Engineer: An arginine on a strand sits amid the site on our target, the NUMOD4 motif from Bacillota, with other basic residues and an aromatic patch nearby.

The target is: MNYLMLDKDDITKSYGKISKKELLKELDFKEYQLVSFLNNQGVFREKYILVEDDEKDGILIGEVTGKKARKYYATRDGRFYIKWASGCITELYPFPKKRGNETIAVIRFNRKERYAKNLIASLFIKEMNKSDFVILKDGNWENISVENLEIISQKEYRSISRKKEQKKVGKFINNQLFKKYSSAWDASKDLCISYQTVIDYCYNTVKDPKQDLRWI

The starting minibinder, of 72 residues, is: SLRAAEAEYAELDDRLNYLINRRAKYQKIVRPSGGKTPLDFILKAEAAILQEQIEATEDRMRYVQALIDALQ

Modelled complex:
Amino acid sequence: MNYLMLDKDDITKSYGKISKKELLKELDFKEYQLVSFLNNQGVFREKYILVEDDEKDGILIGEVTGKKARKYYATRDGRFYIKWASGCITELYPFPKKRGNETIAVIRFNRKERYAKNLIASLFIKEMNKSDFVILKDGNWENISVENLEIISQKEYRSISRKKEQKKVGKFINNQLFKKYSSAWDASKDLCISYQTVIDYCYNTVKDPKQDLRWI
Amino acid sequence: SLRAAEAEYAELDDRLNYLINRRAKYQKIVRPSGGKTPLDFILKAEAAILQEQIEATEDRMRYVQALIDALQ
């Protein structure tokens, strides 16, 4: 991590960069002491205010002005940070919330909670509307990097949800799985019995069953 | 007064943001290890304390928001 050395009296003037490692060495600081120094707007070498180098691929997503002024940023790798007026950087962590049977990453700033994946998608993919849904390509709710996101229509989302919820059927012989079916419909076609008969087998409601079909 | 209630709400919101972010940091540390190490148990206990503080802050914010609404 690098810091810009800005003139304490004219923050539009930059005199170069210095690394965190060099700062810790020169000041003879532990990391917590550097954090305190930066948070208290410490003057470096009697001339400079230190500000984190903004070469990160971050987009401004919010701002608070006045007392405790700060700016909120998001990056393509799905990370968030706060840049304080002092130039200090605090990482802002998404946290899990349950939504039905899913976990979803939530980010809070400016008095609002937001689905982090929706925010990243809207910033780095396209402006979203009410019919747009964001899916995670790898299914990992913690991975909200733009490369793992895809925007799909509501119709596509419902279709994926229906397929995911289909119960699979197994045909068993001598208590061993003989054949799998992706759905009761597929089983009914292969076995030449009605869909409802497959359902009745799987719920053990068939009187005198001729086959062993189970939900799997 | 309305101005005093709004000022209190702003301070509570800052506190809530701090507590939530600290809890989220601890949860992120614990998740990769599966929560079974001695350090993980300490961090889980810290997160539980933070959860109580978050809930208390949220309760106070709801009360103060109701005062703001009543004063308008």
């Amino acid at each position: 991590m690098n810091y810009l050395m800005l003139d304490k009296d004219d923050i539009t003037k930059s005199y170069g960069k210095i690394s965190k490692k060099e700062l810790l060495k020169e000041l003879d600081f532990k990391e917590y002491q550097l954090v305190s120094f930066l948070n208290n707007q410490g003057v470096f070498r009697e001339k400079y205010i230190l500000v984190e180098d903004d070469e990160k691929d971050g987009i401004l997503i919010g701002e608070v002005t006045g007392k405790k002024a700060r700016k909120y940023y998001a990056t393509r790798d799905g990370r968030f940070y706060i840049k304080w007026a002092s130039g200090c950087i605090t990482e802002l962590y998404p946290f899990p919330k349950k939504r039905g049977n899913e976990t979803i990453a939530v980010i809070r700033f400016n008095r609002k909670e937001r689905y982090a994946k929706n925010l990243i998608a809207s910033l780095f993919i396209k402006e979203m509307n009410k019919s747009d849904f964001v899916i995670l390509k790898d299914g990992n709710w913690e991975n909200i990097s733009v490369e793992n996101l895809e925007i799909i229509s509501q119709k596509e989302y419902r279709s994926i949800s229906r397929k995911k919820e289909q119960k699979k059927v197994g045909k068993f012989i001598n208590n061993q799985l003989f054949k799998k079916y992706s759905s009761a419909w597929d089983a009914s076609k292969d076995l030449c019995i009605s869909y409802q008969t497959v359902i009745d087998y799987c719920y053990n409601t068939v009187k005198d069953p001729k086959q062993d079909l189970r939900w799997i | 007064s309305l101005r005093a209630a709004e000022a209190e709400y702003a301070e509570l919101d800052d506190r809530l943001n701090y507590l939530i972010n600290r809890r989220a940091k601890y949860q992120k540390i614990v998740r990769p290890s599966g929560g079974k190490t001695p350090l993980d148990f300490i961090l889980k206990a810290e997160a539980a304390i933070l959860q109580e503080q978050i809930e208390a802050t949220e309760d106070r914010m709801r009360y103060v928001q109701a005062l703001i609404d009543a004063l308008q």

How do they meet?

Analyst: Every complex here is modelled, so structures and outcomes alike are predictions, not measurements. The binder's first helix meets that arginine, R108, through D13, L16 and N17. Further along, binder I20, A24, K25 and K28 cover the patch formed by target Y93 and F95.

Engineer: What does A10D do to the binder?

Analyst: Predicted affinity decreases sharply. Binder A10, in the first helix, only grazes target R111, and aspartate there leaves no reliable pose. A nearby opposite charge is apparently not enough.

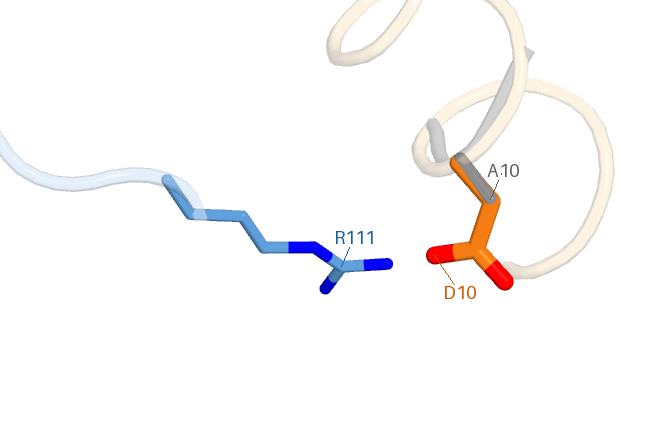
A10D overlaid on the parent pose beside target R111, with the old side chain gray, the new one orange and target residues blue. Each close-up shows one of several predicted models, with close polar atoms joined by dashes; only those that persist from model to model count as bonds in the text.

Engineer: And N21E?

Analyst: The design is predicted to bind far more weakly. Binder N21 hydrogen-bonds to the backbone of target E91 and Y93 and rests against L92. With glutamate, no dependable complex emerges, perhaps because it cannot donate hydrogen bonds as the amide does.

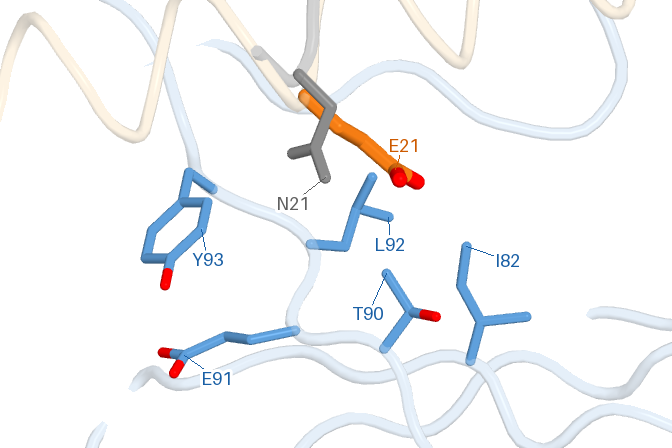
N21E on the parent pose, near target E91, L92 and Y93.

Engineer: What about D13P+R31N?

Analyst: Binding is much less likely, by the model, and the binder's placement becomes uncertain. Its D13 had a salt bridge to target R108, and its R31 another to target E142. Both charges go, and proline may distort the helix, so either edit could be responsible.

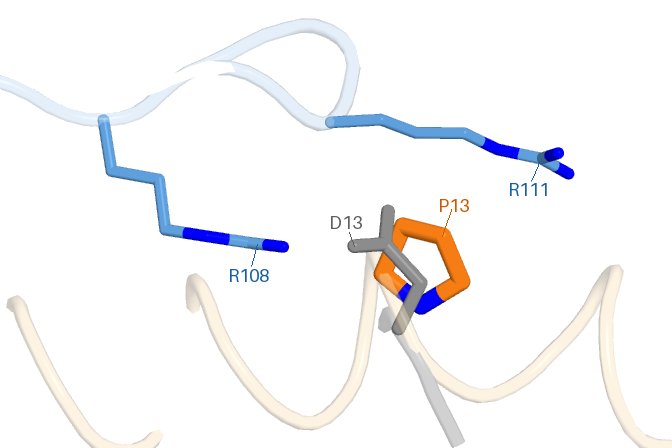
D13P on the parent pose, with target R108 and R111.

Engineer: How does L16Q+R31M fare?

Analyst: Predicted affinity decreases. Glutamine only brushes target R108, where leucine packed, and methionine cannot keep the salt bridge to target E142. The binder shifts, gaining contacts such as a bridge from its E6 to target R111, but its D14, N17 and N21 lose polar links to target R70, R108 and E91, respectively.

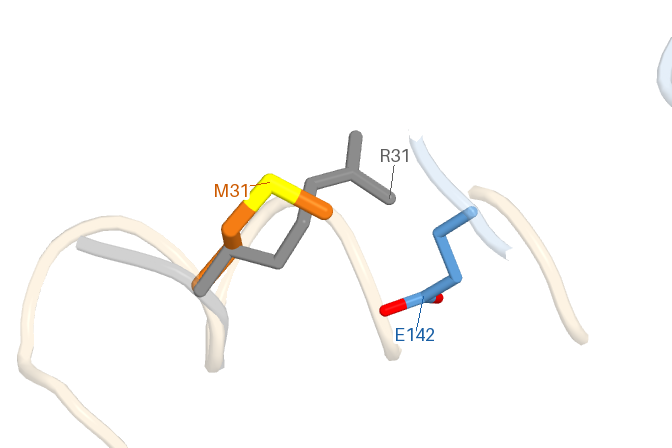
R31M beside target E142, with the old binder laid onto the new pose.

Engineer: What happens with D13E?

Analyst: It is predicted to bind much more weakly, with no trustworthy pose. The charge is unchanged, which suggests that the fit against target R108 and R111 depends on aspartate's shorter reach.

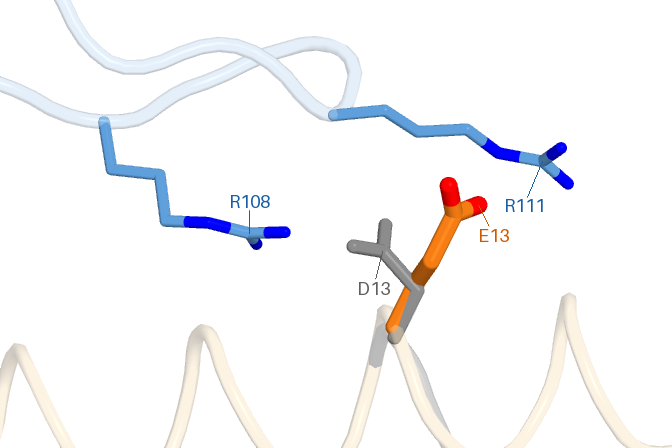
D13E on the parent pose, beside target R108 and R111.

Engineer: And R22K+K36E?

Analyst: Predicted affinity increases, and this becomes the parent sequence. Neither binder position, 22 in the first helix or 36 in a loop, holds a lasting target contact before or after, though binder D13 adds a salt bridge to target R111. Less positive charge might suit this basic site, but neither edit is isolated.

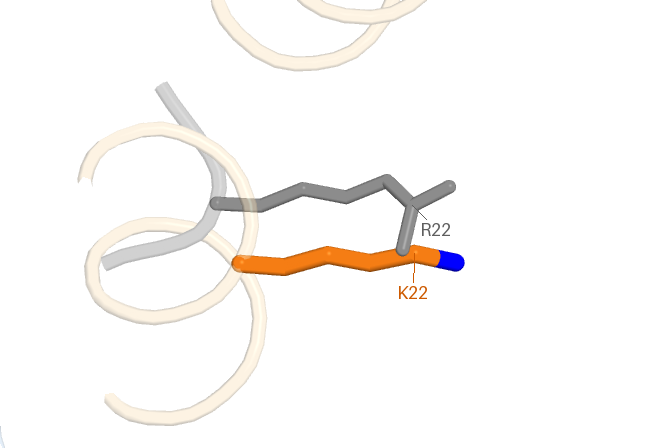
R22K, with no target residue close enough to draw.

Engineer: What comes of N17F+I20L?

Analyst: The design is far less likely to bind, by the model, and has no convincing pose. Phenylalanine cannot reproduce the hydrogen bond from binder N17 to target R108, while leucine reshapes the side chain that lay against target F95. Either could matter.

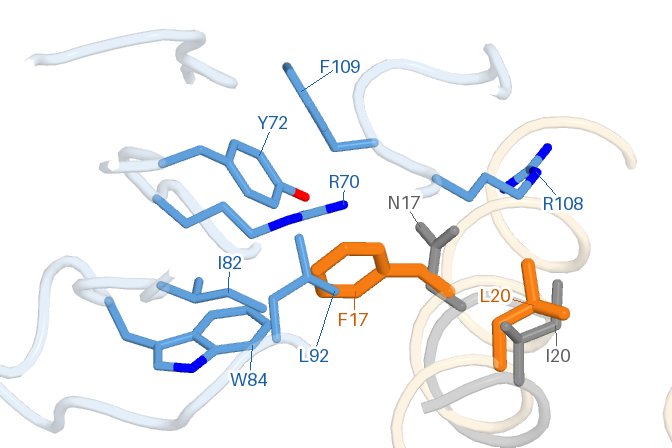
N17F+I20L on the parent pose, among target residues including R70, Y72, L92 and R108.

Engineer: How about D13E+N17G?

Analyst: Predicted affinity falls steeply, and no clear pose remains. Binder D13 had bridged target R108 and R111. Besides lengthening that side chain, the pair removes the amide that bonded to R108, and glycine may loosen the helix.

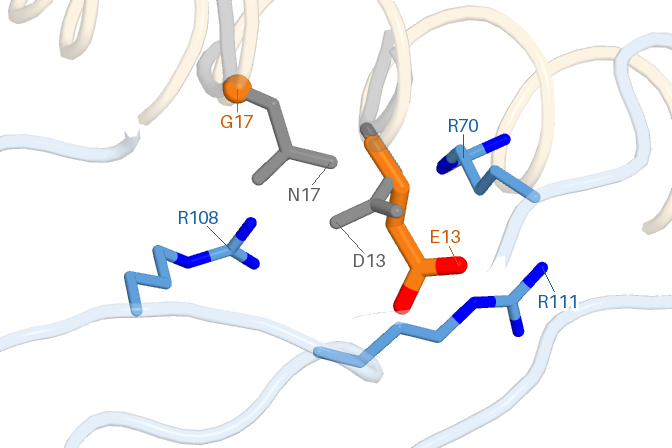
D13E+N17G on the parent pose, with target R70, R108 and R111.

Engineer: What does A10D do on this parent sequence?

Analyst: It is again predicted to bind far more weakly, without a reliable pose. Alanine's glancing contact with target R111 does little to explain so large a loss.

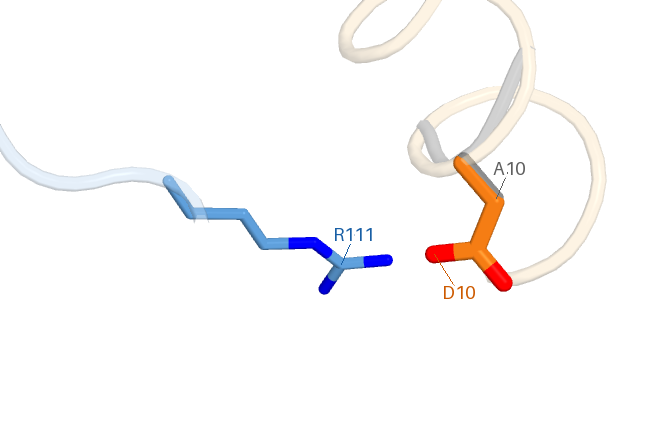
A10D on the parent pose, next to target R111.

Engineer: And D13E alone here?

Analyst: Predicted affinity again decreases greatly. Aspartate bridged both target R108 and R111, whereas glutamate yields no credible arrangement, strengthening the inference that length matters.

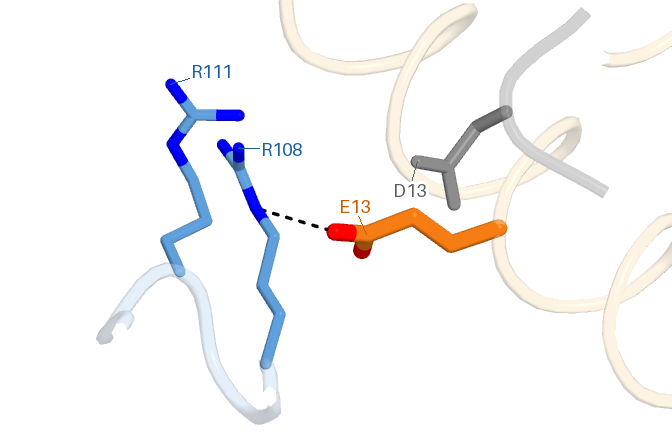
D13E with target R108 and R111.

Engineer: What about A5L+A56R?

Analyst: The design is predicted to bind more tightly and becomes the parent sequence. These binder positions, in the first and second helices, have no persistent target contact in either form, and binder D14 loses its salt bridge to target K68. The contacts do not explain the gain.

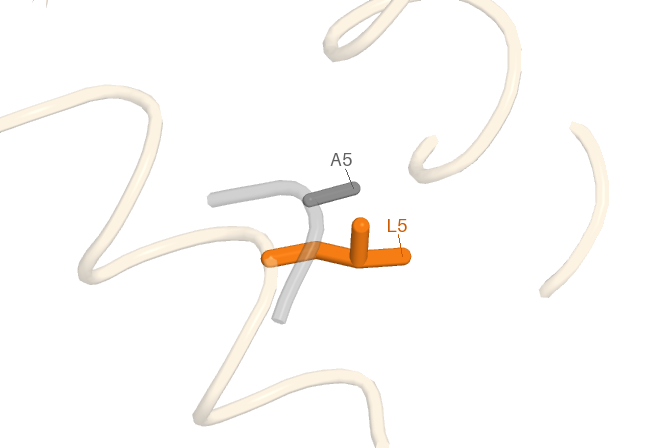
A5L, with no target residue within drawing range.

Engineer: How does D13W+L16D do?

Analyst: Binding becomes much less likely, by the model. Tryptophan lies against target R108 and R111 but forfeits the salt bridges. The binder's new D16 bridges to R108, yet the pose shifts and binder Y9 leaves R111. Relocating the acid seems not to compensate.

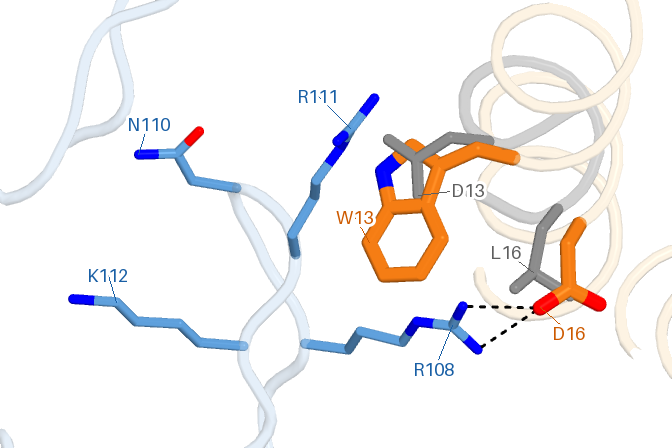
D13W+L16D near target R108, N110, R111 and K112.

Engineer: And I20L+E36K?

Analyst: Predicted affinity decreases sharply. Leucine still meets target F95, but binder A24 loses its contact with that ring. Binder position 36 returns to lysine, still without a stable contact. Altered packing, added positive charge or both may be the cause.

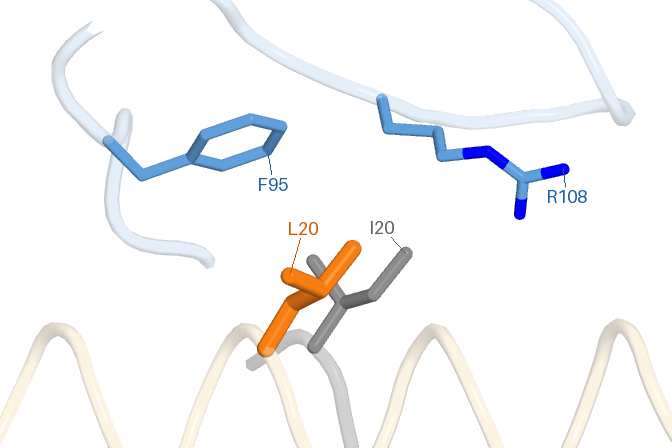
I20L beside target F95 and R108.

Engineer: What follows from I20M+A24G?

Analyst: The design is predicted to bind far more weakly and cannot be placed with confidence. Binder I20 and A24 both touched target F95, with A24 also against Y93. Flexible methionine and glycine probably offer those rings a less defined surface.

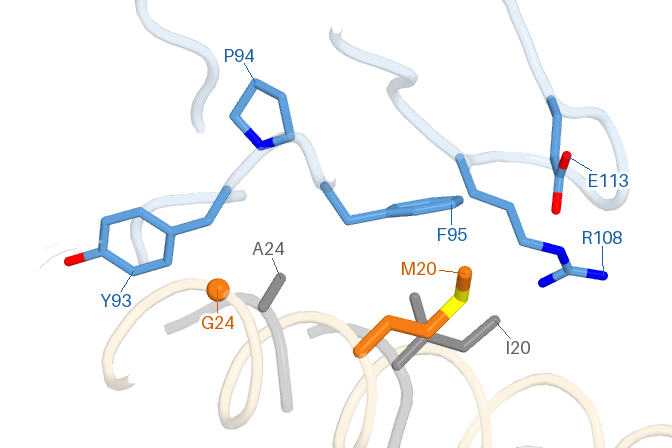
I20M+A24G near target Y93, P94 and F95.

Engineer: What about P32E?

Analyst: Predicted affinity increases, and the edit joins the parent sequence. Proline had no regular target contact, while glutamate sits near target E142, a normally unfavorable pairing. However, binder K28 gains a salt bridge to E142, as binder R31 loses its packing there but keeps its bridge. Replacing proline may let this end of the first helix settle better.

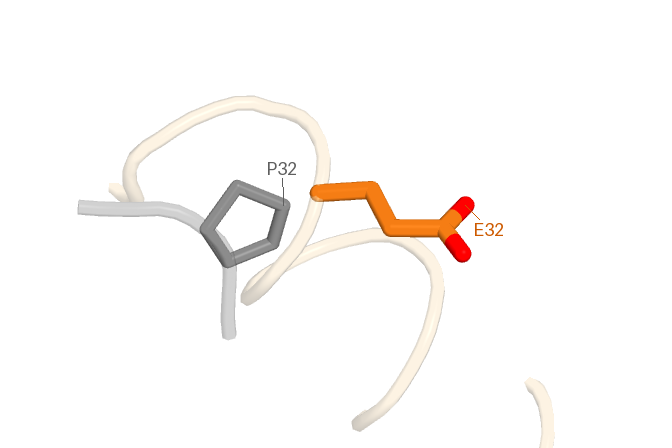
P32E, with no target residue near enough to be drawn.

Engineer: And K25E+M61S?

Analyst: This design is predicted to bind more weakly. Glutamate rests on target Y93 as lysine did, while serine, in the second helix, loses methionine's faint touch on target R108. Binder D13 and D14 regain bridges to target R111 and K68, respectively, so the contacts leave the decline unexplained.

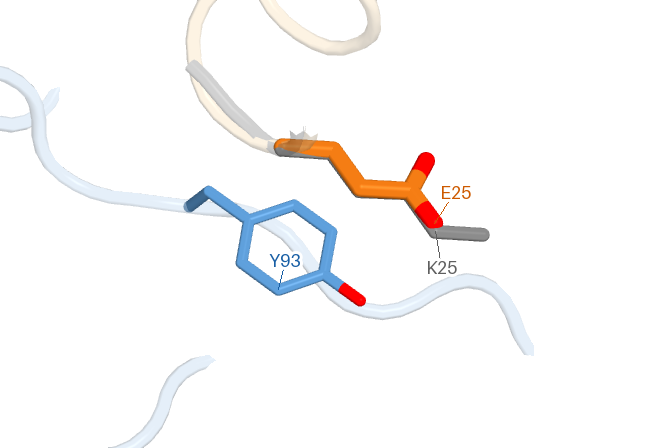
K25E against target Y93.

Engineer: How does D14P+A24Y fare?

Analyst: It is far less likely to bind, by the model, with no settled pose. Proline removes the salt bridge from binder D14 to target R70 and may bend the helix. Tyrosine may be too bulky where alanine met target Y93.

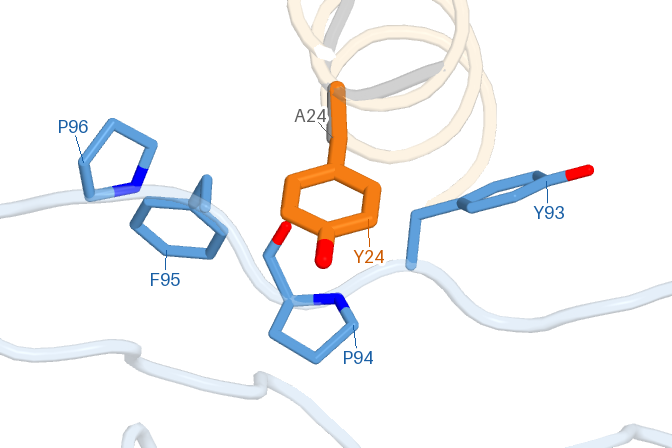
A24Y on the parent pose, by target Y93, P94, F95 and P96.

Engineer: And Y9F+N21F?

Analyst: Predicted affinity decreases greatly, and the pose is unresolved. Binder Y9, which leaned on target R111, loses only its hydroxyl, while N21 loses the amide that bonded to the target backbone. That echoes N21E, though the pair cannot separate the effects.

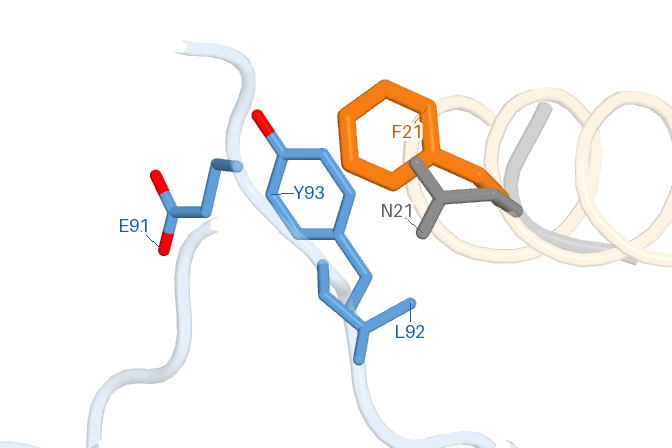
N21F on the parent pose, beside target E91, L92 and Y93.

Engineer: Which design is best overall?

Analyst: The one carrying A5L+R22K+P32E+K36E+A56R, which is predicted to bind far more tightly than the start, with a confidently modelled interface.

Its sequence is: SLRALEAEYAELDDRLNYLINKRAKYQKIVRESGGETPLDFILKAEAAILQEQIERTEDRMRYVQALIDALQ

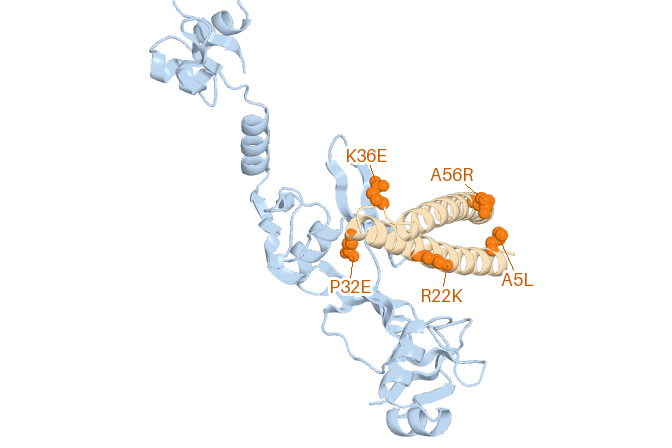
The whole final complex, with the target pale blue, the binder pale orange and side chains that differ from the start as orange spheres.

Engineer: What does this target want from a binder?

Analyst: The predictions favor a helix with acids facing the basic patch: binder E11 to target K67, D14 to R70, and specifically aspartate at 13 to R108. Binder L16 and N17 support that arginine with packing and a hydrogen bond, and Y9 rests on target R111. They also favor asparagine at binder 21 for the target backbone, hydrophobic I20 and small A24 against target F95 and Y93, and long basic side chains beyond: binder K25 and K28 on target Y93, R31 on W141, and both K28 and R31 bridging to E142.

They disfavor aspartate at binder 10 and glutamate at 13 or 21. Paired edits also warn, less directly, against proline, glycine or new aromatic bulk on the contact face. Every predicted gain comes from editing positions that had no lasting target contact.